The target was a four helix bundle protein from the Bacteroidota/Chlorobiota group.

Target sequence: MSSYKDLDIYQISLSLFLKTHPFTLKLPKHELYELGNQLRRSSDSVNTNIVEGYGRRSYKNDFIKFLVYSEASCLETISHLEKIKVLYPYLSQESEDLLNNYNLLGGKIHSFKEYVRSKWRC

Starting antibody Fv, numbered sequentially along each chain: VH: EVQLVESGGGLVQPGGSLRLSCAASGFFPDVPRLNWVRQAPGKGLEWVGQIRSEIDSYTTHYAESVKGRFTISRDDSKNSLYLQMNSLKTEDTAVYYCARPGDFFGFIGYWGQGTTVTVSS VL: DIVMTQTPLSLSVTPGQPASISCKSSQSLEDSDGFTDLNWVLQKPGQSPQRLIYEVSNRASGVPDRFSGSGSGTDFTLKISRVEAEDVGVYYCMQSDSGSTFGQGTKLEIK

Here is the predicted structure of the unmutated complex.
Amino acid sequence: MSSYKDLDIYQISLSLFLKTHPFTLKLPKHELYELGNQLRRSSDSVNTNIVEGYGRRSYKNDFIKFLVYSEASCLETISHLEKIKVLYPYLSQESEDLLNNYNLLGGKIHSFKEYVRSKWRC
Amino acid sequence: EVQLVESGGGLVQPGGSLRLSCAASGFFPDVPRLNWVRQAPGKGLEWVGQIRSEIDSYTTHYAESVKGRFTISRDDSKNSLYLQMNSLKTEDTAVYYCARPGDFFGFIGYWGQGTTVTVSS
Amino acid sequence: DIVMTQTPLSLSVTPGQPASISCKSSQSLEDSDGFTDLNWVLQKPGQSPQRLIYEVSNRASGVPDRFSGSGSGTDFTLKISRVEAEDVGVYYCMQSDSGSTFGQGTKLEIK
Repeated sequence: MSSYKDLDIYQISLSLFLKTHPFTLKLPKHELYELGNQLRRSSDSVNTNIVEGYGRRSYKNDFIKFLVYSEASCLETISHLEKIKVLYPYLSQESEDLLNNYNLLGGKIHSFKEYVRSKWRC
Repeated sequence: EVQLVESGGGLVQPGGSLRLSCAASGFFPDVPRLNWVRQAPGKGLEWVGQIRSEIDSYTTHYAESVKGRFTISRDDSKNSLYLQMNSLKTEDTAVYYCARPGDFFGFIGYWGQGTTVTVSS
Repeated sequence: DIVMTQTPLSLSVTPGQPASISCKSSQSLEDSDGFTDLNWVLQKPGQSPQRLIYEVSNRASGVPDRFSGSGSGTDFTLKISRVEAEDVGVYYCMQSDSGSTFGQGTKLEIK
């Protein structure tokens, strides 16, 4: 492994962020700085917490801590997408698709966190 | 779960061309590396090449034995990986496998069933 | 390119006995983060290859604990503590850090 960029969860979280960001621009204008902003921030945090955890990987417990933060940001992102799905029916299918992908990502982050807990060789 | 199915193999003359496909179930388009590996009859495994994800601009890398003749591509909307083989030689005769990462690190972990390419005059 | 050299190339083992396969790389497989990209792959007769060991010593899911990997730098070993009939096939070491390369393979047979 040459860097955090080789981690599947890094690639997935970045790819999902790059889809989520322009999706928020399809919301009504008043949501740009409300629910849209919240969604952009939480989806970015999924990815950036993985990067920060990797940067701290010499300390196993620190790595795990930031993977927990990434999981939490994943749940927050799902919560925002559920709200958008209900509030804006014209976005419901795309919101559902993103939501399903963040659910899968959350599971992968959890699995990697458990791998780090049991196998990381500090 | 994860399934990889190669297709497009067959008999072709030296100098000919052939295009292999690999269809993935449960394939997520952000898989960081997708690989082609081949095995000549009675021989060992030989890496052919790799394509990276969209985030890495679909960068490709090839073994010297195929560089300039083979092209790897992927279509993430179809969960598909491709190998375009041109200027085929008899030494390209092999079973061709697609392979993807097994877990966290982008290392090969899952293999398809393979498709057979025979290059003979 | 990194050359991977396996010894022995063929191994005949009485069931219940241990087996050991060596893999040497032409240069160190340790990256700047201290990770060593050395994997072991088994191809059973008539089957596709399957991963046994990743990053020197980690067993892949479903791999029995009688398989173990060890080594560092350029020298690596796969051990089977007690060979069983289902272990027959060809074992490859592999690196994929800077383009994938495979060892020549070690054919394991039951005596």

All structures and binding effects described here came from computation, not measurement.

The predicted affinity of the heavy-chain G106P + light-chain V56A mutant rose above that of its parent, the starting design. In CDR-H3, Gly106 had only grazed target Asp6, whereas proline packed against it and may also have stiffened the loop. Light-chain position 56 made no lasting contact either way, so proline was the likelier contributor. Heavy-chain Phe104 gained a backbone hydrogen bond to target Asp8, although heavy-chain Arg52 lost its salt bridge to target Asp6. This mutant became the parent.

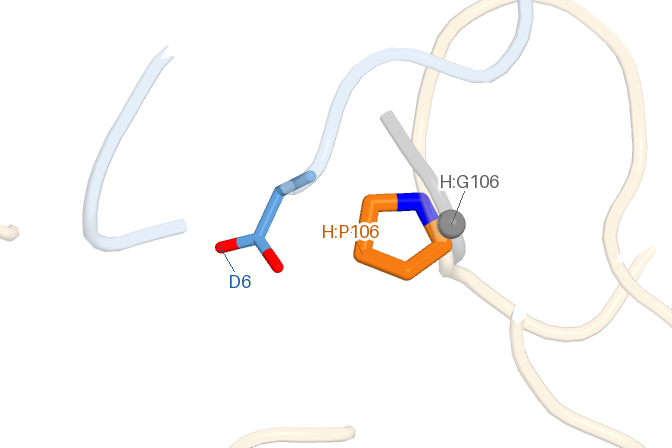
Heavy-chain G106P beside target Asp6, with the old side chain gray, the new one orange and target residues blue. Each close-up shows one of several predicted models, with close polar atoms joined by dashes; some don't hold up in repeat predictions, and the text doesn't count them.

Carrying heavy-chain D56E + light-chain D97I, the antibody was predicted to bind more strongly than the parent. In CDR-H2, Asp56 had scarcely reached target Gln11; glutamate, one methylene longer, hydrogen-bonded to it, despite nearing the like charge of target Asp6. Light-chain position 97 stayed out of contact, but light-chain Asp33 and Asp37 gained hydrogen bonds to the target backbone at Ser3 and Met1, respectively. Both edits were kept.

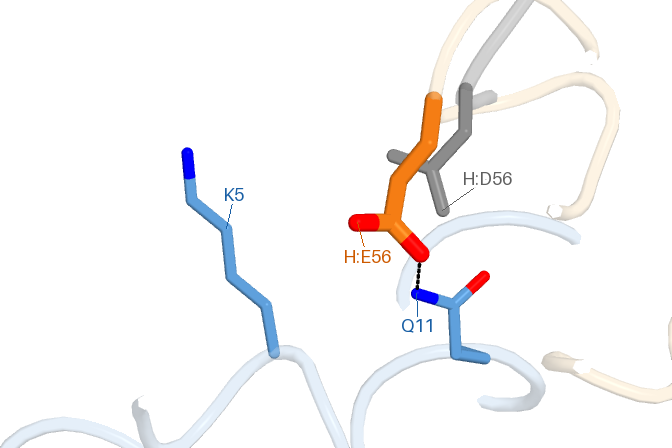
Heavy-chain D56E with target Lys5 and Gln11.

Grafting heavy-chain F105W + light-chain D37M onto the parent loosened its modelled grip. Phe105 of CDR-H3 had nestled among target Met1, Leu7, Phe112 and Tyr115. The larger indole reached target Trp120 and hydrogen-bonded to Tyr115, but gave up Met1 and Phe112. Light-chain Met37 could not replace the aspartate's hydrogen bond to the target's Met1 backbone. Both edits thus released the target's N-terminus, a plausible cause of the loss, and neither was kept.

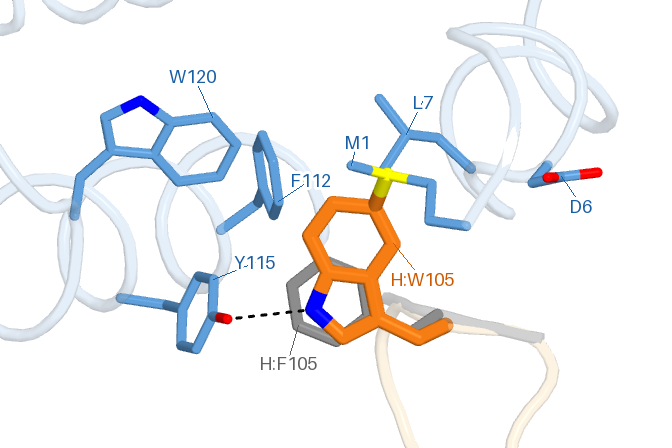
Heavy-chain F105W among target Met1, Leu7, Phe112, Tyr115 and Trp120.

With heavy-chain R33N + F104L, computed binding dropped sharply. In the parent, Arg33 of CDR-H1 formed a salt bridge with target Asp6, while Phe104 of CDR-H3 lay against target Ser111, Phe112 and Tyr115. The mutant could not be placed reliably on the target, so its contacts were unknown. Losing the charge, the aromatic ring or both may have been responsible, and the parent stood.

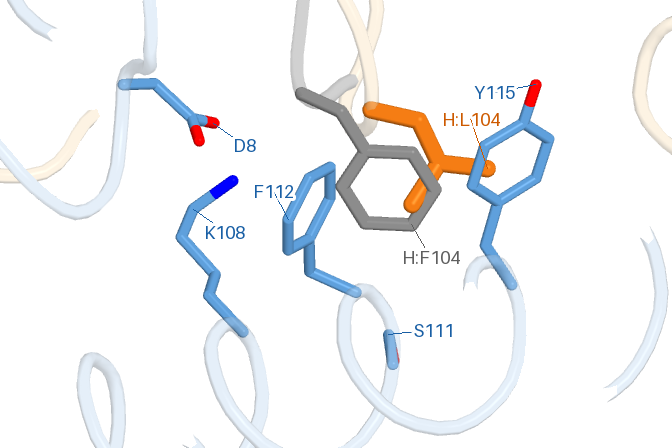
Heavy-chain F104L with target Ser111, Phe112 and Tyr115.

The expected affinity of the heavy-chain F104K + light-chain D31E mutant sank far below the parent's. Again no trustworthy binding geometry emerged. Lysine put a flexible, charged chain where a ring had covered a largely aromatic helical patch, and glutamate lengthened a CDR-L1 residue that had rested on target Met1. Either could have spoiled the fit, and both were discarded.

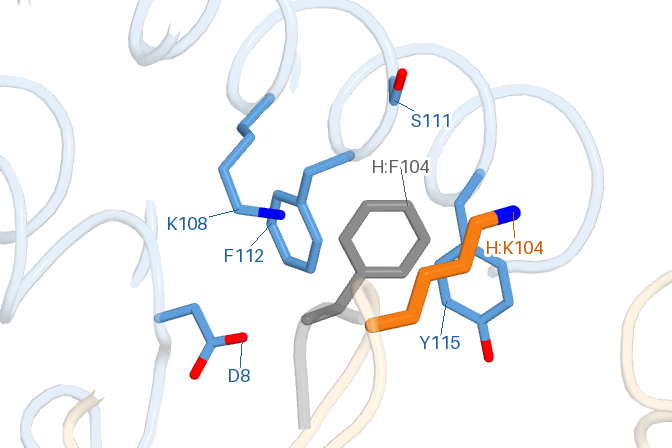
Heavy-chain F104K with target Ser111, Phe112 and Tyr115.

Bearing heavy-chain D103R + F105M, the antibody was predicted to be a much weaker binder than the parent. Asp103 of CDR-H3, though close to target Asp8, had paired with target Lys108. Arginine found no steady partner, perhaps because that lysine repelled it. Heavy-chain Met105 merely brushed target Tyr115, and the backbone pairing between heavy-chain Phe104 and target Asp8 disappeared. The parent was retained.

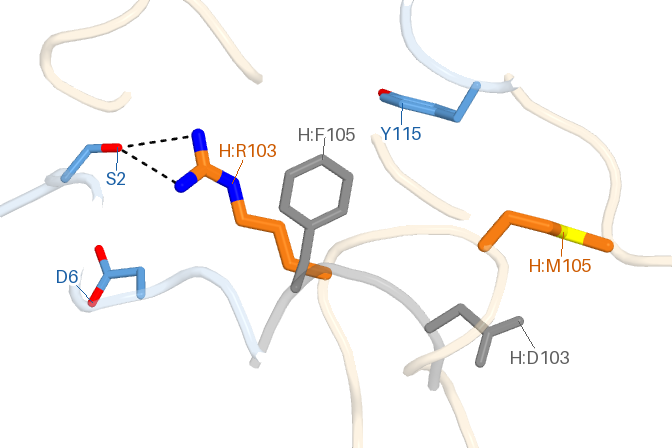
Heavy-chain D103R + F105M near target Ser2, Asp6 and Tyr115, with the parent overlaid on the new pose.

Adding heavy-chain P29F + F107Y to the parent improved its computed hold on the target. The edited residues' own contacts did not explain this: position 29 in CDR-H1 stayed unengaged, and position 107 in CDR-H3 lay against target Met1 with either ring. Removing proline may instead have let CDR-H1 settle differently. Its Phe28 and Val31 gained packing against target Leu16 and Gln11, respectively, and its Asp30 traded a hydrogen bond to target Ser15 for a salt bridge to Lys19. This mutant became the parent.

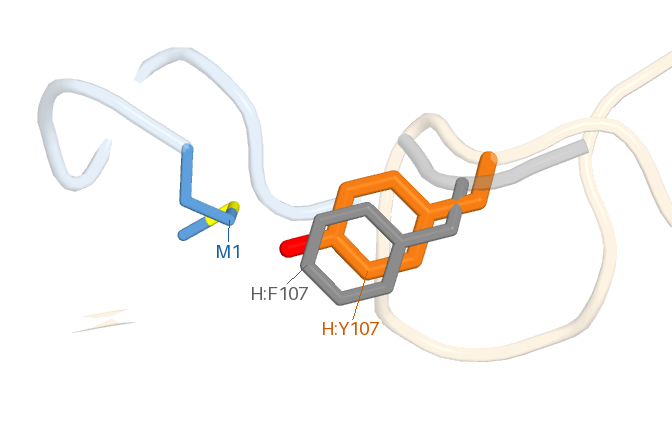
Heavy-chain F107Y beside target Met1.

When heavy-chain D30Q + F105W was tried, modelled binding fell steeply. Neutral Gln30 rested against target Ser15, forfeiting the salt bridge to Lys19, and neighboring heavy-chain Phe28 and Val31 lost some packing. Heavy-chain Trp105 kept target Phe112 this time and again engaged Tyr115 and Trp120, but once more abandoned Met1. The costs of the two edits could not be separated, and both were dropped.

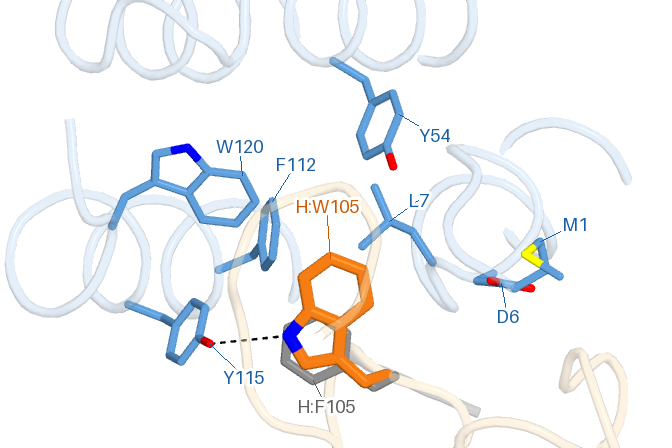
Heavy-chain F105W among target Met1, Leu7, Tyr54, Phe112, Tyr115 and Trp120.

The predicted affinity of the light-chain E30L + S98E mutant stayed about level with the parent's. Neither position, in CDR-L1 and CDR-L3 respectively, touched the target consistently before or after, which probably explained why changes of charge mattered so little. The edits were not carried forward.

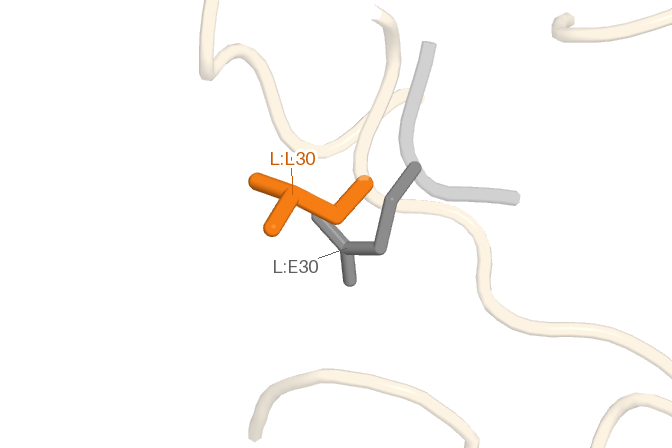
Light-chain E30L, with no target residue near enough to show.

Carrying heavy-chain F28S + light-chain D33H, the antibody was expected to bind far more weakly than the parent. Heavy-chain Phe28 had spanned target Ile12, Leu16, Asn101, Leu104 and Lys108, all of which the small, polar serine left behind. Light-chain His33 hydrogen-bonded to target Tyr54 and Arg57 but lacked the aspartate's salt bridge to Arg57. Heavy-chain Asp30 also parted from target Lys19. New hydrogen bonds apparently could not repay the lost packing and charge pairing, and the parent stood.

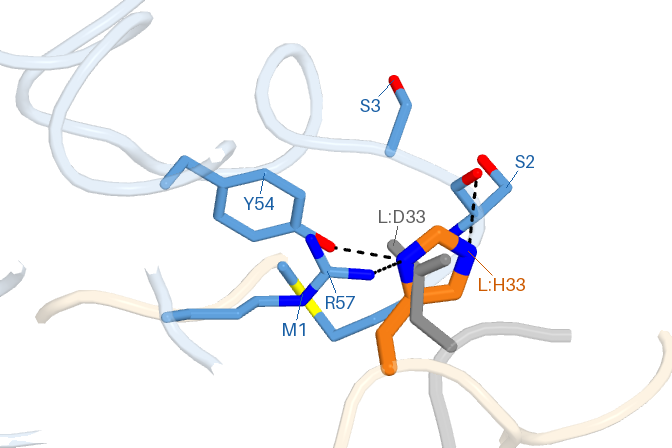
Light-chain D33H with target Ser2, Ser3, Tyr54 and Arg57.

Grafting light-chain E30L + D31N onto the parent left its modelled grip essentially unchanged. Leu30 of CDR-L1 remained out of contact. Its neighbor Asn31 preserved the hydrogen bond to the target's Met1 backbone, suggesting that this bond needed no negative charge. Packing against Met1 was lost at light-chain position 31 and gained at light-chain Asp37. Neither edit was adopted.

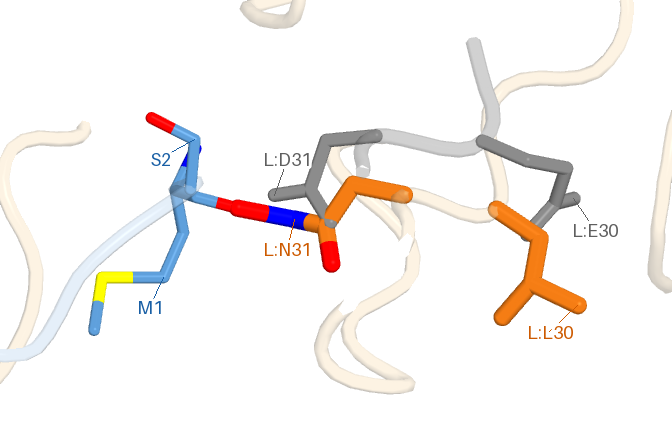
Light-chain E30L + D31N near target Met1 and Ser2.

With heavy-chain F104Y + light-chain S57Y, computed binding held steady. Heavy-chain Tyr104 kept the backbone bonds to target Asp8 and the ring packing against Ser111, Phe112 and Tyr115, while adding hydrogen bonds to Ser111. In CDR-L2, Tyr57 reached target Arg121, where serine had had no partner. The additions brought no evident gain, perhaps because burying polar groups costs them their bonds to water. The parent remained.

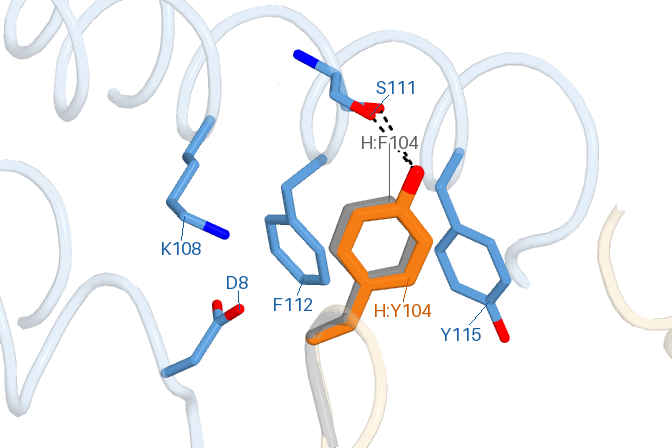
Heavy-chain F104Y with target Asp8, Ser111, Phe112 and Tyr115.

The heavy-chain F28L + P32V mutant's predicted affinity roughly matched the parent's. In CDR-H1, Leu28 covered less than phenylalanine had but still met target Ile12 and Leu104, suggesting that these hydrophobic contacts were the important ones. Heavy-chain position 32 had no stable contact as proline or valine. The edits were set aside.

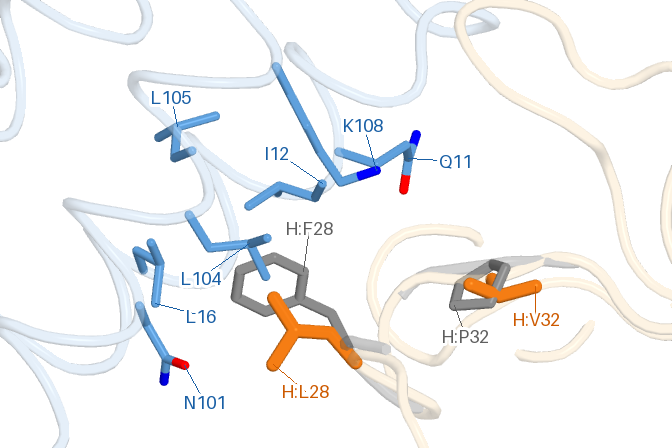
Heavy-chain F28L + P32V with target Gln11, Ile12, Leu16, Asn101, Leu104 and Lys108.

Bearing heavy-chain D103M + F104I, the antibody was modelled as a far weaker binder than the parent. In CDR-H3, Met103 leaned on target Ser111 instead of forming a salt bridge with Lys108. Its neighbor Ile104 still touched target Phe112 and Tyr115 but lost Ser111 and the backbone hydrogen bonds to Asp8. A beta-branched side chain may have distorted the loop, although the missing charge could have mattered as much. Neither edit was kept.

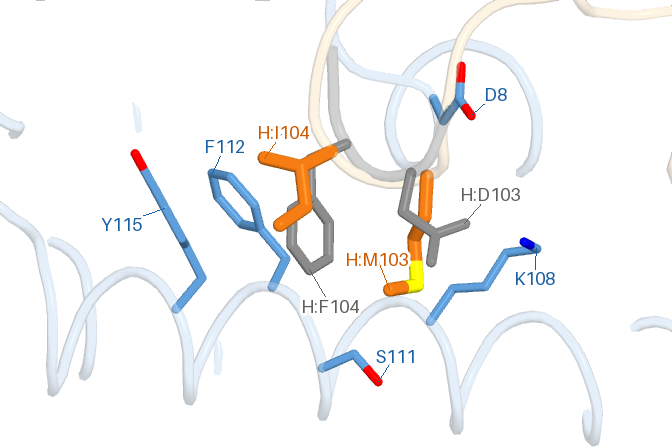
Heavy-chain D103M + F104I with target Asp8, Lys108, Ser111, Phe112 and Tyr115.

The best design overall combined heavy-chain P29F + D56E + G106P + F107Y with light-chain V56A + D97I. It was predicted to bind far better than the starting antibody, through a confidently modelled interface.

Final sequence: VH: EVQLVESGGGLVQPGGSLRLSCAASGFFFDVPRLNWVRQAPGKGLEWVGQIRSEIESYTTHYAESVKGRFTISRDDSKNSLYLQMNSLKTEDTAVYYCARPGDFFPYIGYWGQGTTVTVSS VL: DIVMTQTPLSLSVTPGQPASISCKSSQSLEDSDGFTDLNWVLQKPGQSPQRLIYEASNRASGVPDRFSGSGSGTDFTLKISRVEAEDVGVYYCMQSISGSTFGQGTKLEIK

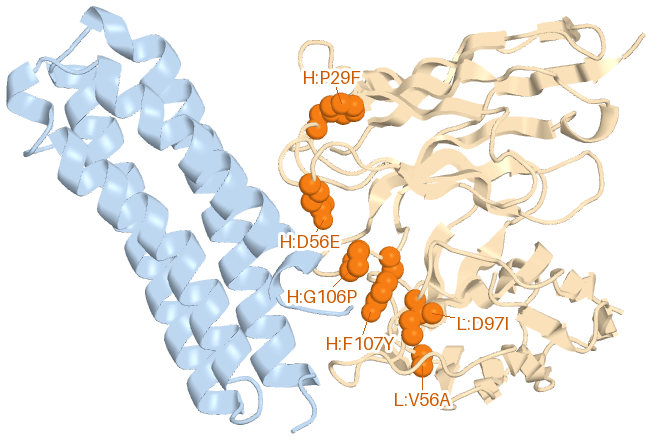
The final complex, with the target pale blue, the antibody pale orange and side chains that differ from the start as orange spheres.

Against this target, the predictions favored an aromatic CDR-H3 core. Heavy-chain position 104 suited phenylalanine or tyrosine, with its ring against target Ser111, Phe112 and Tyr115 and its backbone bonded to Asp8. Heavy-chain position 105 suited phenylalanine, which joined heavy-chain Pro106 and Tyr107 around target Met1. Hydrogen-bond acceptors at light-chain positions 31 and 37 held that methionine's backbone, and a sizeable hydrophobe at heavy-chain position 28, phenylalanine or leucine, covered target Ile12 and Leu104. The favored designs also paired charges: heavy-chain Asp30, Arg33 and Asp103 with target Lys19, Asp6 and Lys108, respectively, and light-chain Asp33 with target Arg57.

The predictions disfavored mutants that removed those charges or, in the heavy chain, placed a non-aromatic residue at 104, tryptophan or methionine at 105, or serine at 28. Because edits always came in pairs, each preference remained an inference, but extra contacts repeatedly failed to make up for lost salt bridges or well-fitted packing.